A tyrosine, offering both an aromatic ring and a hydrogen-bonding hydroxyl, sits on a helix at the site considered here. The target is a polymerase beta nucleotidyltransferase domain-containing protein from Vulcanisaeta, possibly just one domain of it, and the design is a 93-residue minibinder.

Target sequence: MNACSEQCLRVLGVVRGVITNNYYKDFIQFAVLYGSLVYGVFGPLSDVDIAVLFRDDVNVIDVLPMFISDLALALGVPEDGVDVAVLNDPLLPFEVRFRALAQGVPVYIGDRGVFIREVVRAVSLYGDYQVFLRVNGFNELIRRRVGELRGSTR

Starting binder: DLEGLSDEELQALLERFKLGVQAARNWAFYYIYLGDDDDDDDEDDDLFEEFIDEQLEERRRALRRVKDSDAREELREMIEELEEIRDALRAAR

In silico complex, binder last:
């Protein structure tokens, strides 16, 4: 049972080391890898995508630049090759939150109860939302207006 | 569109079920290969197993209702994988 390719495992080990060998484990509820490293084609121009839920009492604005810098250094990439999605941000798009939580591979879990509840919520909401859209048909009209239909719709 | 809605509902259900299996697989990977080193508190491990049991129950319930043979085979494969994941988690405890 292998959720993560050999390259994914190497990146996971590096990111886990940054979190656990530094102060970040005291700030982080959990962290996951997602994106092309996990479920896509990872290449030289691909970002390393990480999603993090910080503790509520953490000043993310102060911590995040140091975290990105430390990750980039440890990974041997430029800072713009590391993308950290902050799950605390209520403005984070739902699709990013979903891909991280339902399809991501955990790197570090400081609070398993918090992590499980977030994953369960994301999987349940995504499934219910997709059924609602298909059954009601109203979103077909909205999708046509914004031109975002996938596949062979009008 | 009565029959189209039924097919759409089935497709959405199978997609949700596949995502739940993927999440379970990723949790098992973390627990088995990266997990807590010497935490003897099993309360959080019970949460992982409870999630797996809920996933199994949902798919078994669906298997009793779904008639389409391809969908039934997908459900059986998911159940088998979830059972393997559960067994691996129990063996690692």
């Amino acid at each position: 049972m292998n959720a993560c390719s050999e390259q994914c495992l190497r990146v996971l080990g590096v990111v886990r080391g940054v979190i656990t060998n530094n102060y970040y484990k005291d700030f982080i509820q959990f962290a996951v890898l997602y994106g092309s490293l996990v479920y896509g084609v990872f290449g030289p121009l691909s970002d390393v995508d990480i999603a993090v839920l910080f503790r509520d009492d953490v000043n993310v604005i102060d911590v995040l630049p140091m975290f990105i810098s430390d990750l980039a250094l440890a990974l041997g990439v430029p800072e713009d090759g590391v993308d950290v999605a902050v799950l605390n941000d209520p403005l984070l798009p739902f699709e990013v939150r979903f891909r991280a939580l339902a399809q991501g591979v955990p790197v570090y879990i400081g609070d398993r109860g918090v992590f499980i509840r977030e994953v369960v919520r994301a999987v349940s909401l995504y499934g219910d939302y997709q059924v609602f859209l298909r059954v009601n048909g109203f979103n077909e009209l909205i999708r046509r207006r914004v031109g975002e239909l996938r596949g062979s719709t009008r | 569109d009565l029959e189209g809605l039924s097919d759409e509902e089935l497709q959405a259900l199978l997609e949700r079920f596949k995502l739940g299996v993927q999440a379970a697989r990723n949790w098992a990977f973390y627990y088995i290969y990266l997990g807590d080193d010497d935490d003897d508190d099993d309360e959080d491990d019970d949460l992982f197993e409870e999630f797996i049991d809920e996933q199994l129950e949902e798919r078994r319930r669906a298997l009793r209702r779904v008639k389409d043979s391809d969908a039934r085979e997908e459900l059986r494969e998911m159940i088998e994988e979830l059972e393997e994941i559960r067994d691996a988690l129990r063996a690692a405890r």

Structures and outcomes here are computed rather than measured, with each substitution judged by how a structure prediction rates the interface. Every candidate alters the current lead, the best binder design so far, and is compared with it.

## Positions 19 and 50

What does p.Leu19Phe/p.Glu50Ala do? Binder Leu19 is in helix 1 and Glu50 in helix 2, but their contacts are unknown because the starting design cannot be placed reliably on the target.

Prediction: The modelled interface improves, and both substitutions are kept. Phe19 rests against target Phe98, Gln103 and Tyr126, while Ala50 makes no consistent contact. An aromatic ring plausibly suits those neighbors, though the two substitutions are not tested separately.

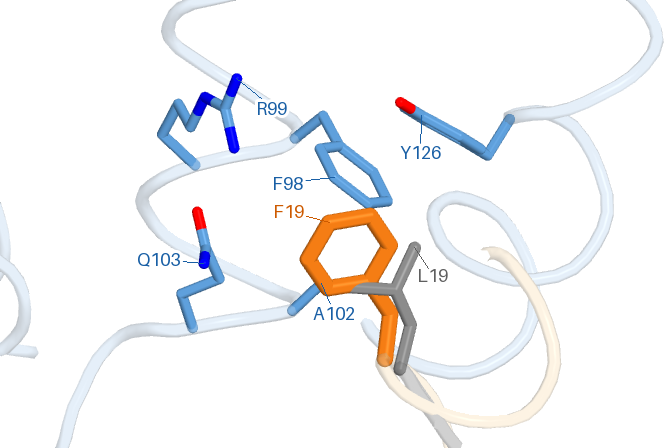
The p.Leu19Phe substitution, old side chain gray and new orange, with target residues including Phe98, Gln103 and Tyr126 in blue. In every panel, a dashed line is a polar contact in that particular model; the text follows the consensus of the predictions, so the two can differ.

## Positions 12 and 48

How does p.Ala12Ile/p.Phe48Glu fare? Ala12 in binder helix 1 has no regular partner, and Phe48 in helix 2 lies against target Arg112 and Ile116.

Prediction: The calculation favors this candidate, which becomes the current lead. Ile12 reaches target Gln130, Val131 and Arg134, and Glu48 forms a salt bridge with target Arg112. Binder Glu15 also pairs with target Arg134. Added packing, complementary charges or both could be responsible.

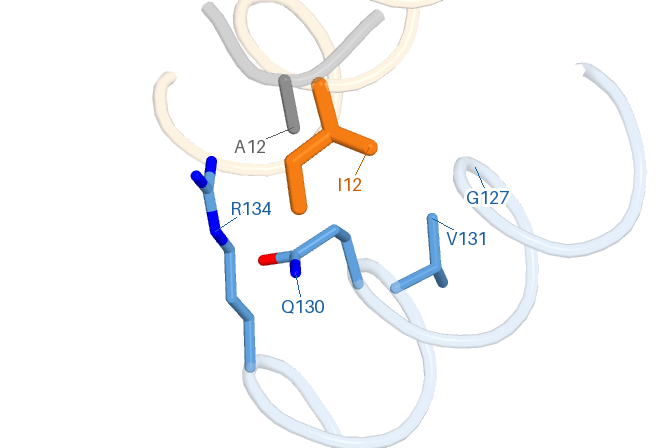
The p.Ala12Ile substitution beside target Gln130, Val131 and Arg134.

## Positions 16 and 30

What follows from p.Arg16Val/p.Tyr30Met, both in helix 1? Binder Arg16 touches target Gly127. Binder Tyr30 lies along the target strand from Pro106 to Ile109, hydrogen bonding to the Ile109 backbone and to the target's own Arg16.

Prediction: The modelled interface deteriorates sharply, leaving no dependable placement, and the candidate is dropped. Methionine lacks the ring and hydroxyl of tyrosine, a likely cause, although the valine may contribute.

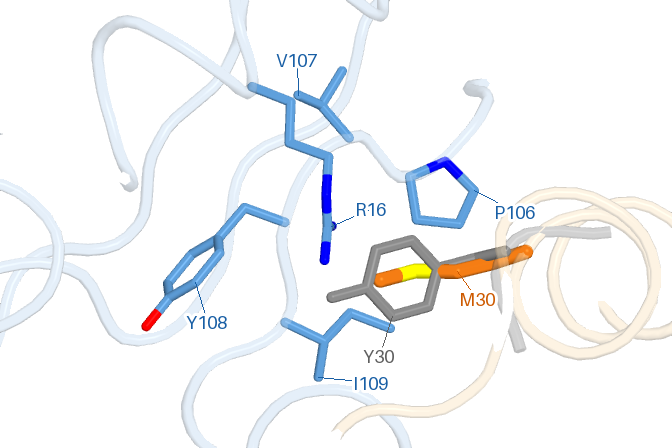
The p.Tyr30Met substitution with target Arg16 and Pro106 through Ile109.

## Positions 8 and 45

What if two acids become amides through p.Glu8Gln/p.Asp45Asn? Glu8 in binder helix 1 leans on target Arg134, and Asp45 in helix 2 forms a salt bridge with target Arg112.

Prediction: Predicted affinity is about level, so the current lead stands. Gln8 still meets Arg134, while Asn45 only grazes Arg112. That salt bridge appears dispensable here, perhaps because binder Glu48 pairs with the same arginine.

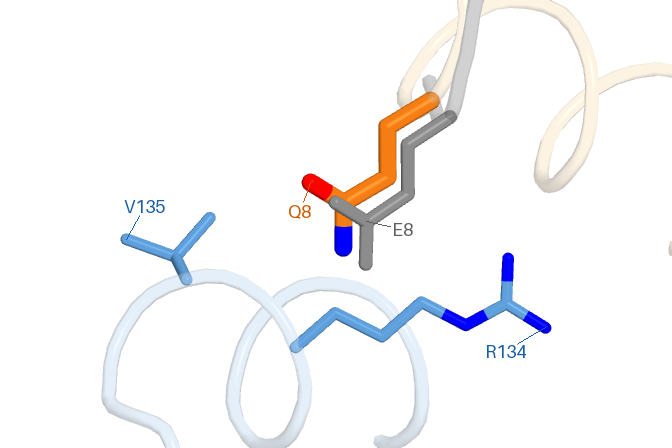
The p.Glu8Gln substitution near target Arg134 and Val135.

## Position 30

What happens with p.Tyr30Asn, which replaces the binder ring lying along target Pro106 to Ile109 with a short amide?

Prediction: There is a large predicted loss, and again the binder has no reliable position. Tyr30 stays. This single substitution shows the model's dependence on the tyrosine: asparagine can hydrogen bond, but probably lacks the reach and surface to cover the strand.

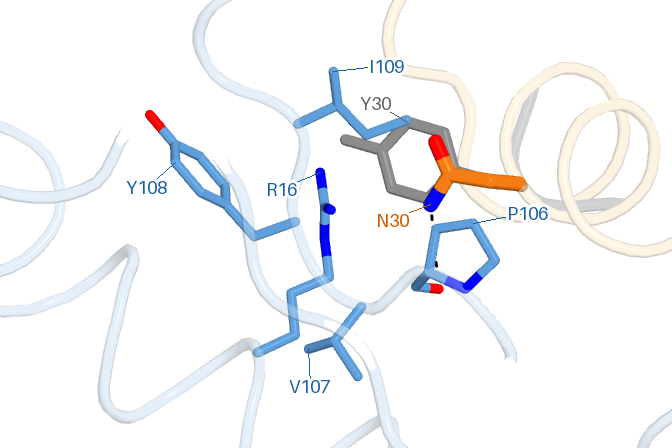
The p.Tyr30Asn substitution with target Arg16 and Pro106 through Ile109.

## Positions 8 and 16

How does p.Glu8Arg/p.Arg16Gln compare? In helix 1, binder Glu8 touches target Arg134 and binder Arg16 touches target Gly127.

Prediction: The pair is predicted to be harmless but no better, and is not kept. Arg8 puts a positive charge against target Arg134, which loses its contacts with binder Ile12 and Glu15. New hydrogen bonds, from Gln16 to the target Val123 backbone and from Glu15 to target Tyr126, may compensate.

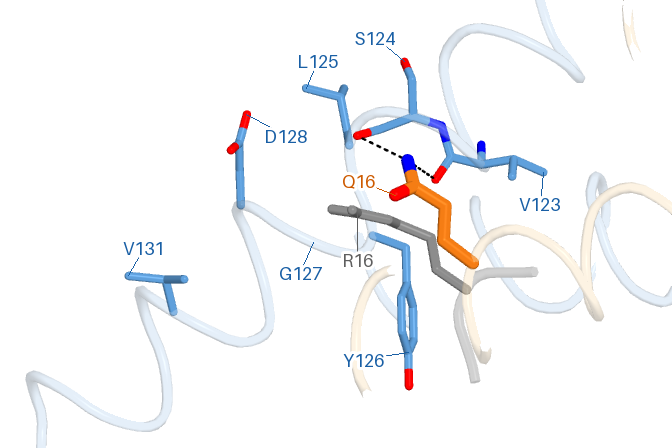
The p.Arg16Gln substitution near target Val123, Tyr126 and Gly127.

## Position 25

What comes of p.Arg25Tyr, at a helix 1 residue that only brushes target Met1?

Prediction: Predicted affinity falls, and Arg25 remains. Tyr25 settles against Met1, but binder Arg16 loses contact with target Gly127. Chain ends are often mobile, so packing there may be a poor exchange.

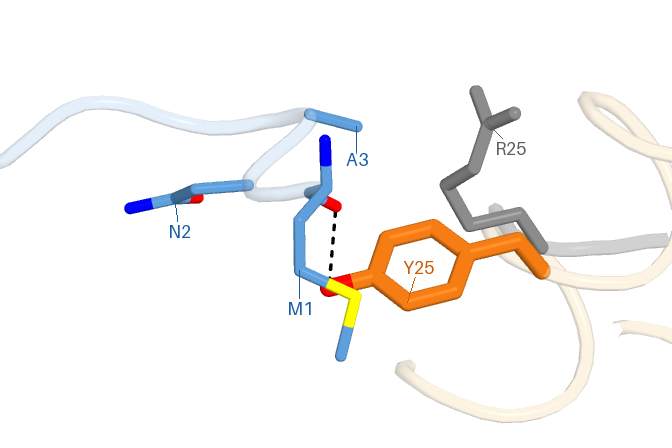
The p.Arg25Tyr substitution beside target Met1, Asn2 and Ala3.

## Position 20

What does a branched side chain do in p.Gly20Ile? This helix 1 glycine scarcely reaches target Val123.

Prediction: The calculation has no real preference, so Gly20 stays. Ile20 meets target Val120 and Val123, and binder Ile12 and Phe19 gain contacts too. The contacts do not explain why this extra packing brings no benefit.

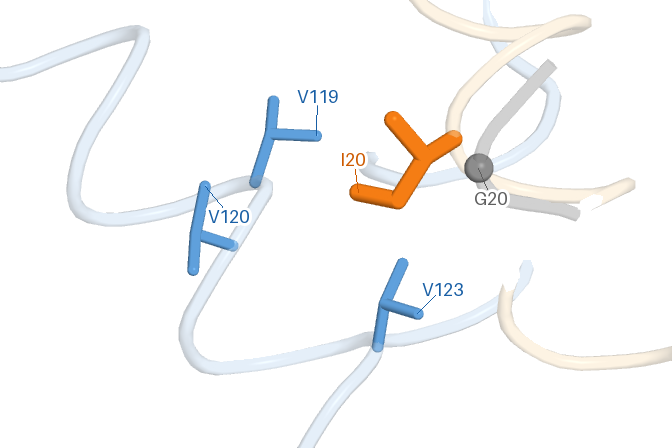
The p.Gly20Ile substitution with target Val119, Val120 and Val123.

## Position 31

What is the effect of p.Tyr31Arg, where the helix 1 tyrosine rests on target Arg112?

Prediction: The modelled interface improves greatly, and Arg31 joins the current lead. Its own contact does not explain this, since it sits near the like-charged Arg112. Binder Trp27 newly reaches target Ile109 and Arg112, so removing the tyrosine may let that neighbor fit more closely.

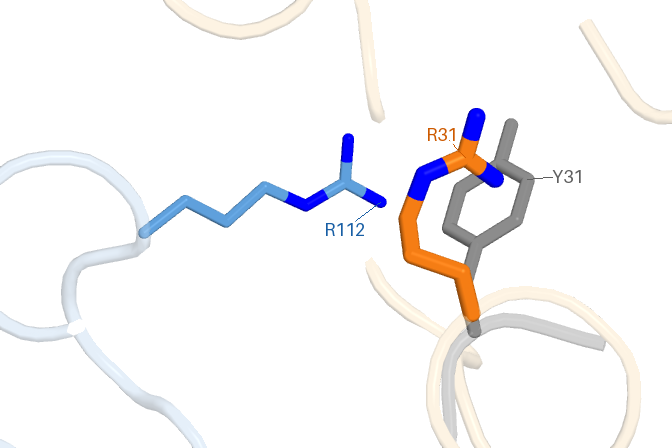
The p.Tyr31Arg substitution beside target Arg112.

## An acid at position 19

How does p.Phe19Asp fare, given that this helix 1 ring contacts target Phe98, Gln103 and Tyr126?

Prediction: It is strongly disfavored by the calculation and discarded. Asp19 retains only Phe98, and binder Arg16 and Gln22 lose target Val123 and Gln103, respectively. A short, charged side chain probably covers this aromatic patch poorly and is costly to strip of water.

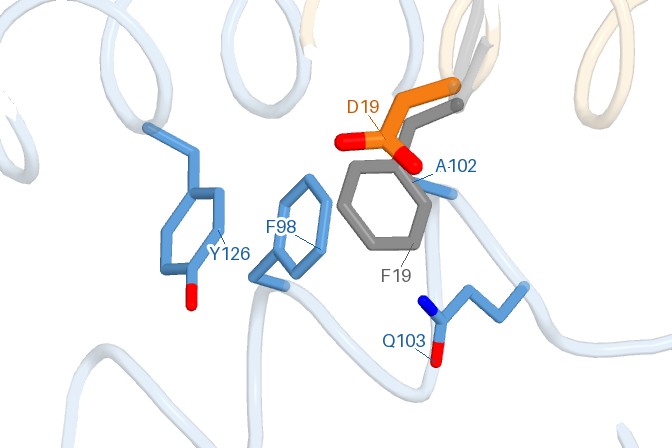
The p.Phe19Asp substitution with target Phe98, Gln103 and Tyr126.

## Positions 19 and 34

What about p.Phe19Gln/p.Leu34Asn, both in helix 1? Phe19 has the same partners as before, while binder Leu34 touches target Leu12 and hydrogen bonds through its backbone to target Arg16.

Prediction: Predicted affinity falls steeply, and neither substitution is kept. Gln19 still touches target Phe98 and Tyr126 and hydrogen bonds to Gln103. Asn34 rests on target Arg16 but leaves Leu12. Both replace hydrophobic surface with an amide, and either could account for the loss.

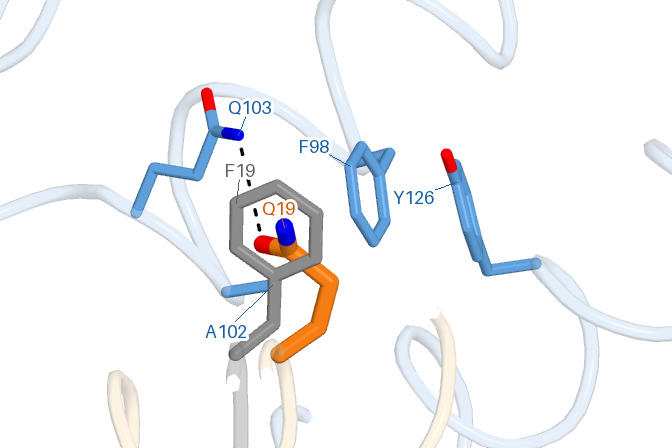
The p.Phe19Gln substitution among target Phe98, Gln103 and Tyr126.

## Histidine at position 19

What does p.Phe19His do, putting a different ring where phenylalanine meets target Phe98, Gln103 and Tyr126?

Prediction: It is predicted to be harmful, though less so than aspartate, and Phe19 stays. His19 contacts only Phe98. The patch seems to call for the size and hydrophobicity of phenylalanine, beyond aromatic character alone.

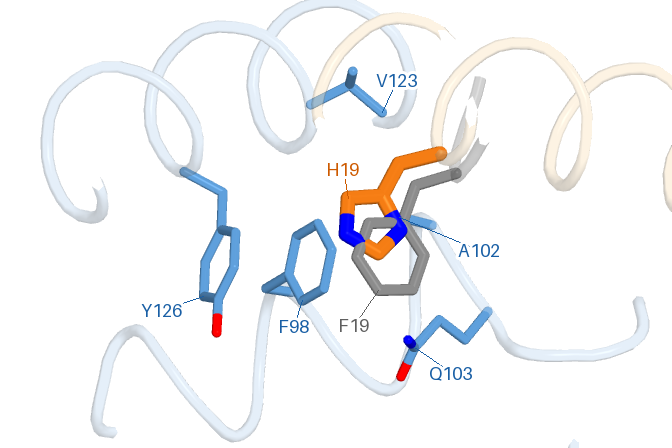
The p.Phe19His substitution near target Phe98, Gln103 and Tyr126.

## Tryptophan at position 15

What follows from p.Glu15Trp? In the current lead, this helix 1 glutamate has no persistent target contact.

Prediction: A large predicted loss rules the candidate out. Trp15 reaches target Tyr126, Gln130, Arg145 and Leu149, but binder Ile12, Arg16 and Phe51 lose target Gln130, Val123 and Ile116, respectively. The bulky ring may shift the binder at the expense of both helices.

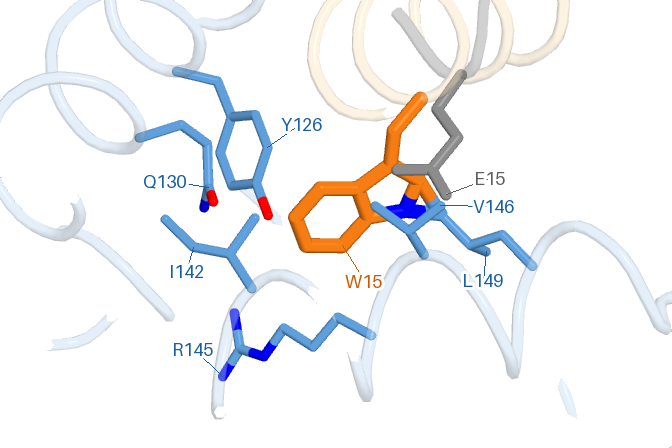
The p.Glu15Trp substitution with target Tyr126, Gln130, Arg145 and Leu149.

## Position 39

What does lengthening an acid through p.Asp39Glu do? Asp39, in a binder loop, lies against target Arg112 and forms a salt bridge with it.

Prediction: Predicted affinity hardly moves, and Asp39 is retained. Glu39 has no lasting target contact, which suggests that the loop's salt bridge adds little.

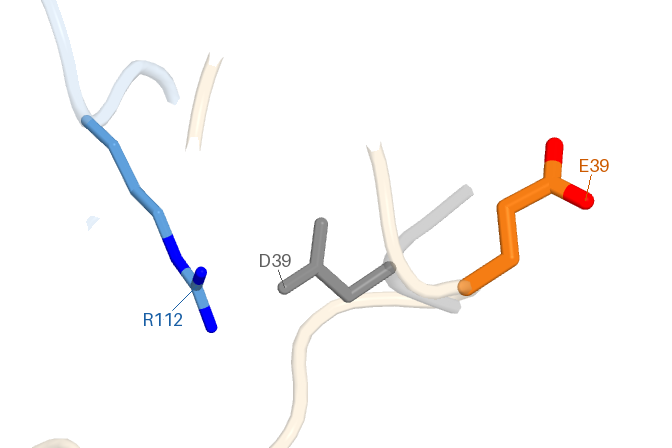
The p.Asp39Glu substitution with target Arg112.

## Position 27

How does p.Trp27Tyr compare? This helix 1 tryptophan contacts target Ile109, Arg112, Phe115 and Ile116.

Prediction: Predicted affinity rises, making this candidate the current lead. Tyr27 keeps the hydrophobic partners and gives up Arg112. Binder Asn26 and Leu34 gain packing against target Gly104 and Arg16, respectively, although binder Phe29 loses target Val105. The smaller ring may let the helix seat better.

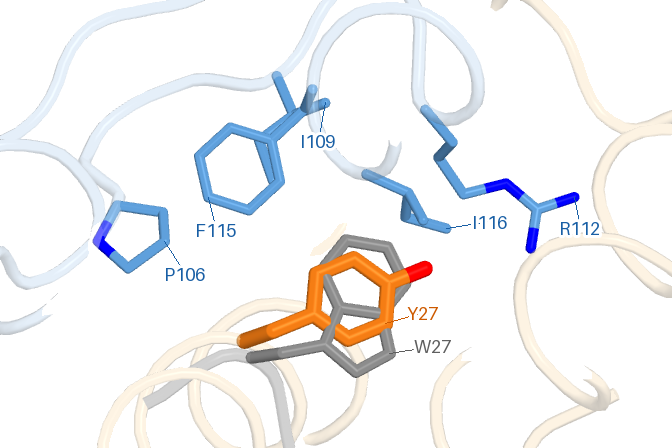
The p.Trp27Tyr substitution among target Ile109, Arg112, Phe115 and Ile116.

## Lysine at position 15

What happens when p.Glu15Lys reverses a charge in helix 1? Binder Glu15 now rests on target Tyr126 and hydrogen bonds to it.

Prediction: The modelled interface is about as good as before, so Glu15 remains. Lys15 keeps the packing without the hydrogen bond. Considering the tryptophan result, shape seems to matter more here than charge.

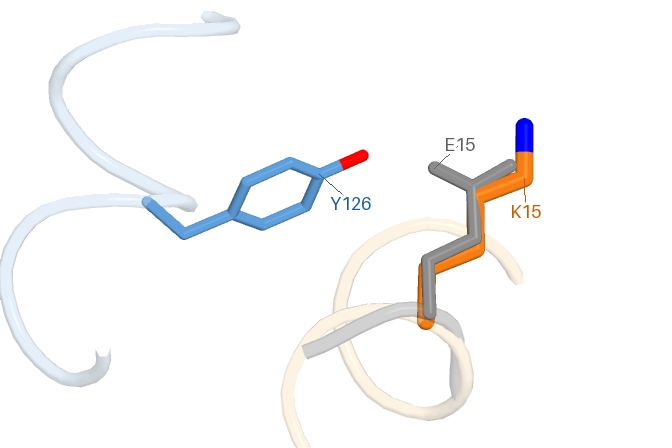
The p.Glu15Lys substitution beside target Tyr126.

## Position 23

What comes of p.Ala23Leu? Ala23 in binder helix 1 sits against target Ala102, with a hydrogen bond between their backbones.

Prediction: The modelled interface deteriorates, and Ala23 is kept. Leu23 trades Ala102 for target Phe115 and Val119, while binder Asn26 loses target Gly104 and binder Phe51 loses Val119. The larger side chain probably prevents a close approach.

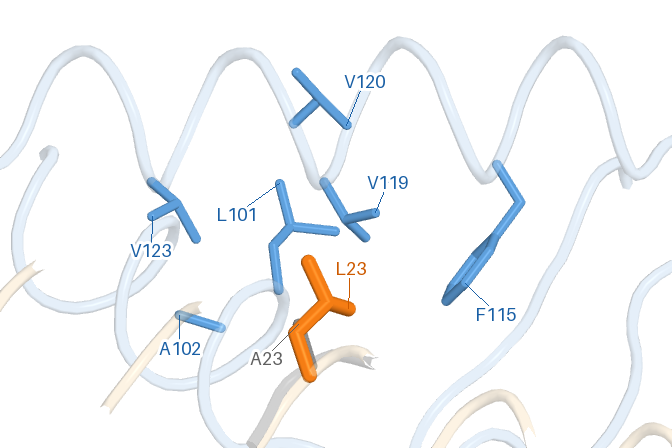
The p.Ala23Leu substitution near target Ala102, Phe115 and Val119.

## What the predictions favor

The best design overall carries p.Ala12Ile/p.Leu19Phe/p.Trp27Tyr/p.Tyr31Arg/p.Phe48Glu/p.Glu50Ala. Its interface is modelled with confidence and represents a large predicted gain over the start.

Final binder: DLEGLSDEELQILLERFKFGVQAARNYAFYRIYLGDDDDDDDEDDDLEEAFIDEQLEERRRALRRVKDSDAREELREMIEELEEIRDALRAAR

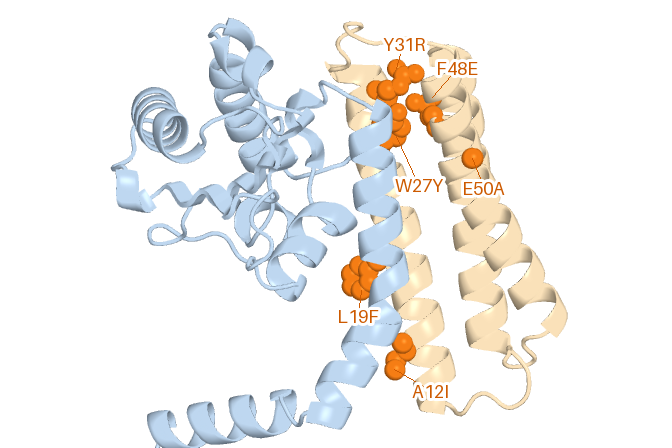
The final complex, with the target pale blue, the binder pale orange and side chains that differ from the start as orange spheres.

Binder helix 1 carries most of the modelled interface. The predictions favor phenylalanine at 19 against target Phe98 and Tyr126, tyrosine at 30 along target Pro106 to Ile109, and tyrosine over tryptophan at 27. They also prefer a small alanine at 23 and arginine over tyrosine at 31. Isoleucine at 12 and glutamate at 48 are favored as a pair. On helix 2, Phe51 covers target Ile116, Val119 and Val120, and acids pair with target Arg112, although not every salt bridge seems necessary.

The predictions disfavor polar or charged replacements at binder position 19, loss of the tyrosine at 30, tryptophan at 15, leucine at 23 and tyrosine at 25. New contacts appear to be worth little when they displace existing ones.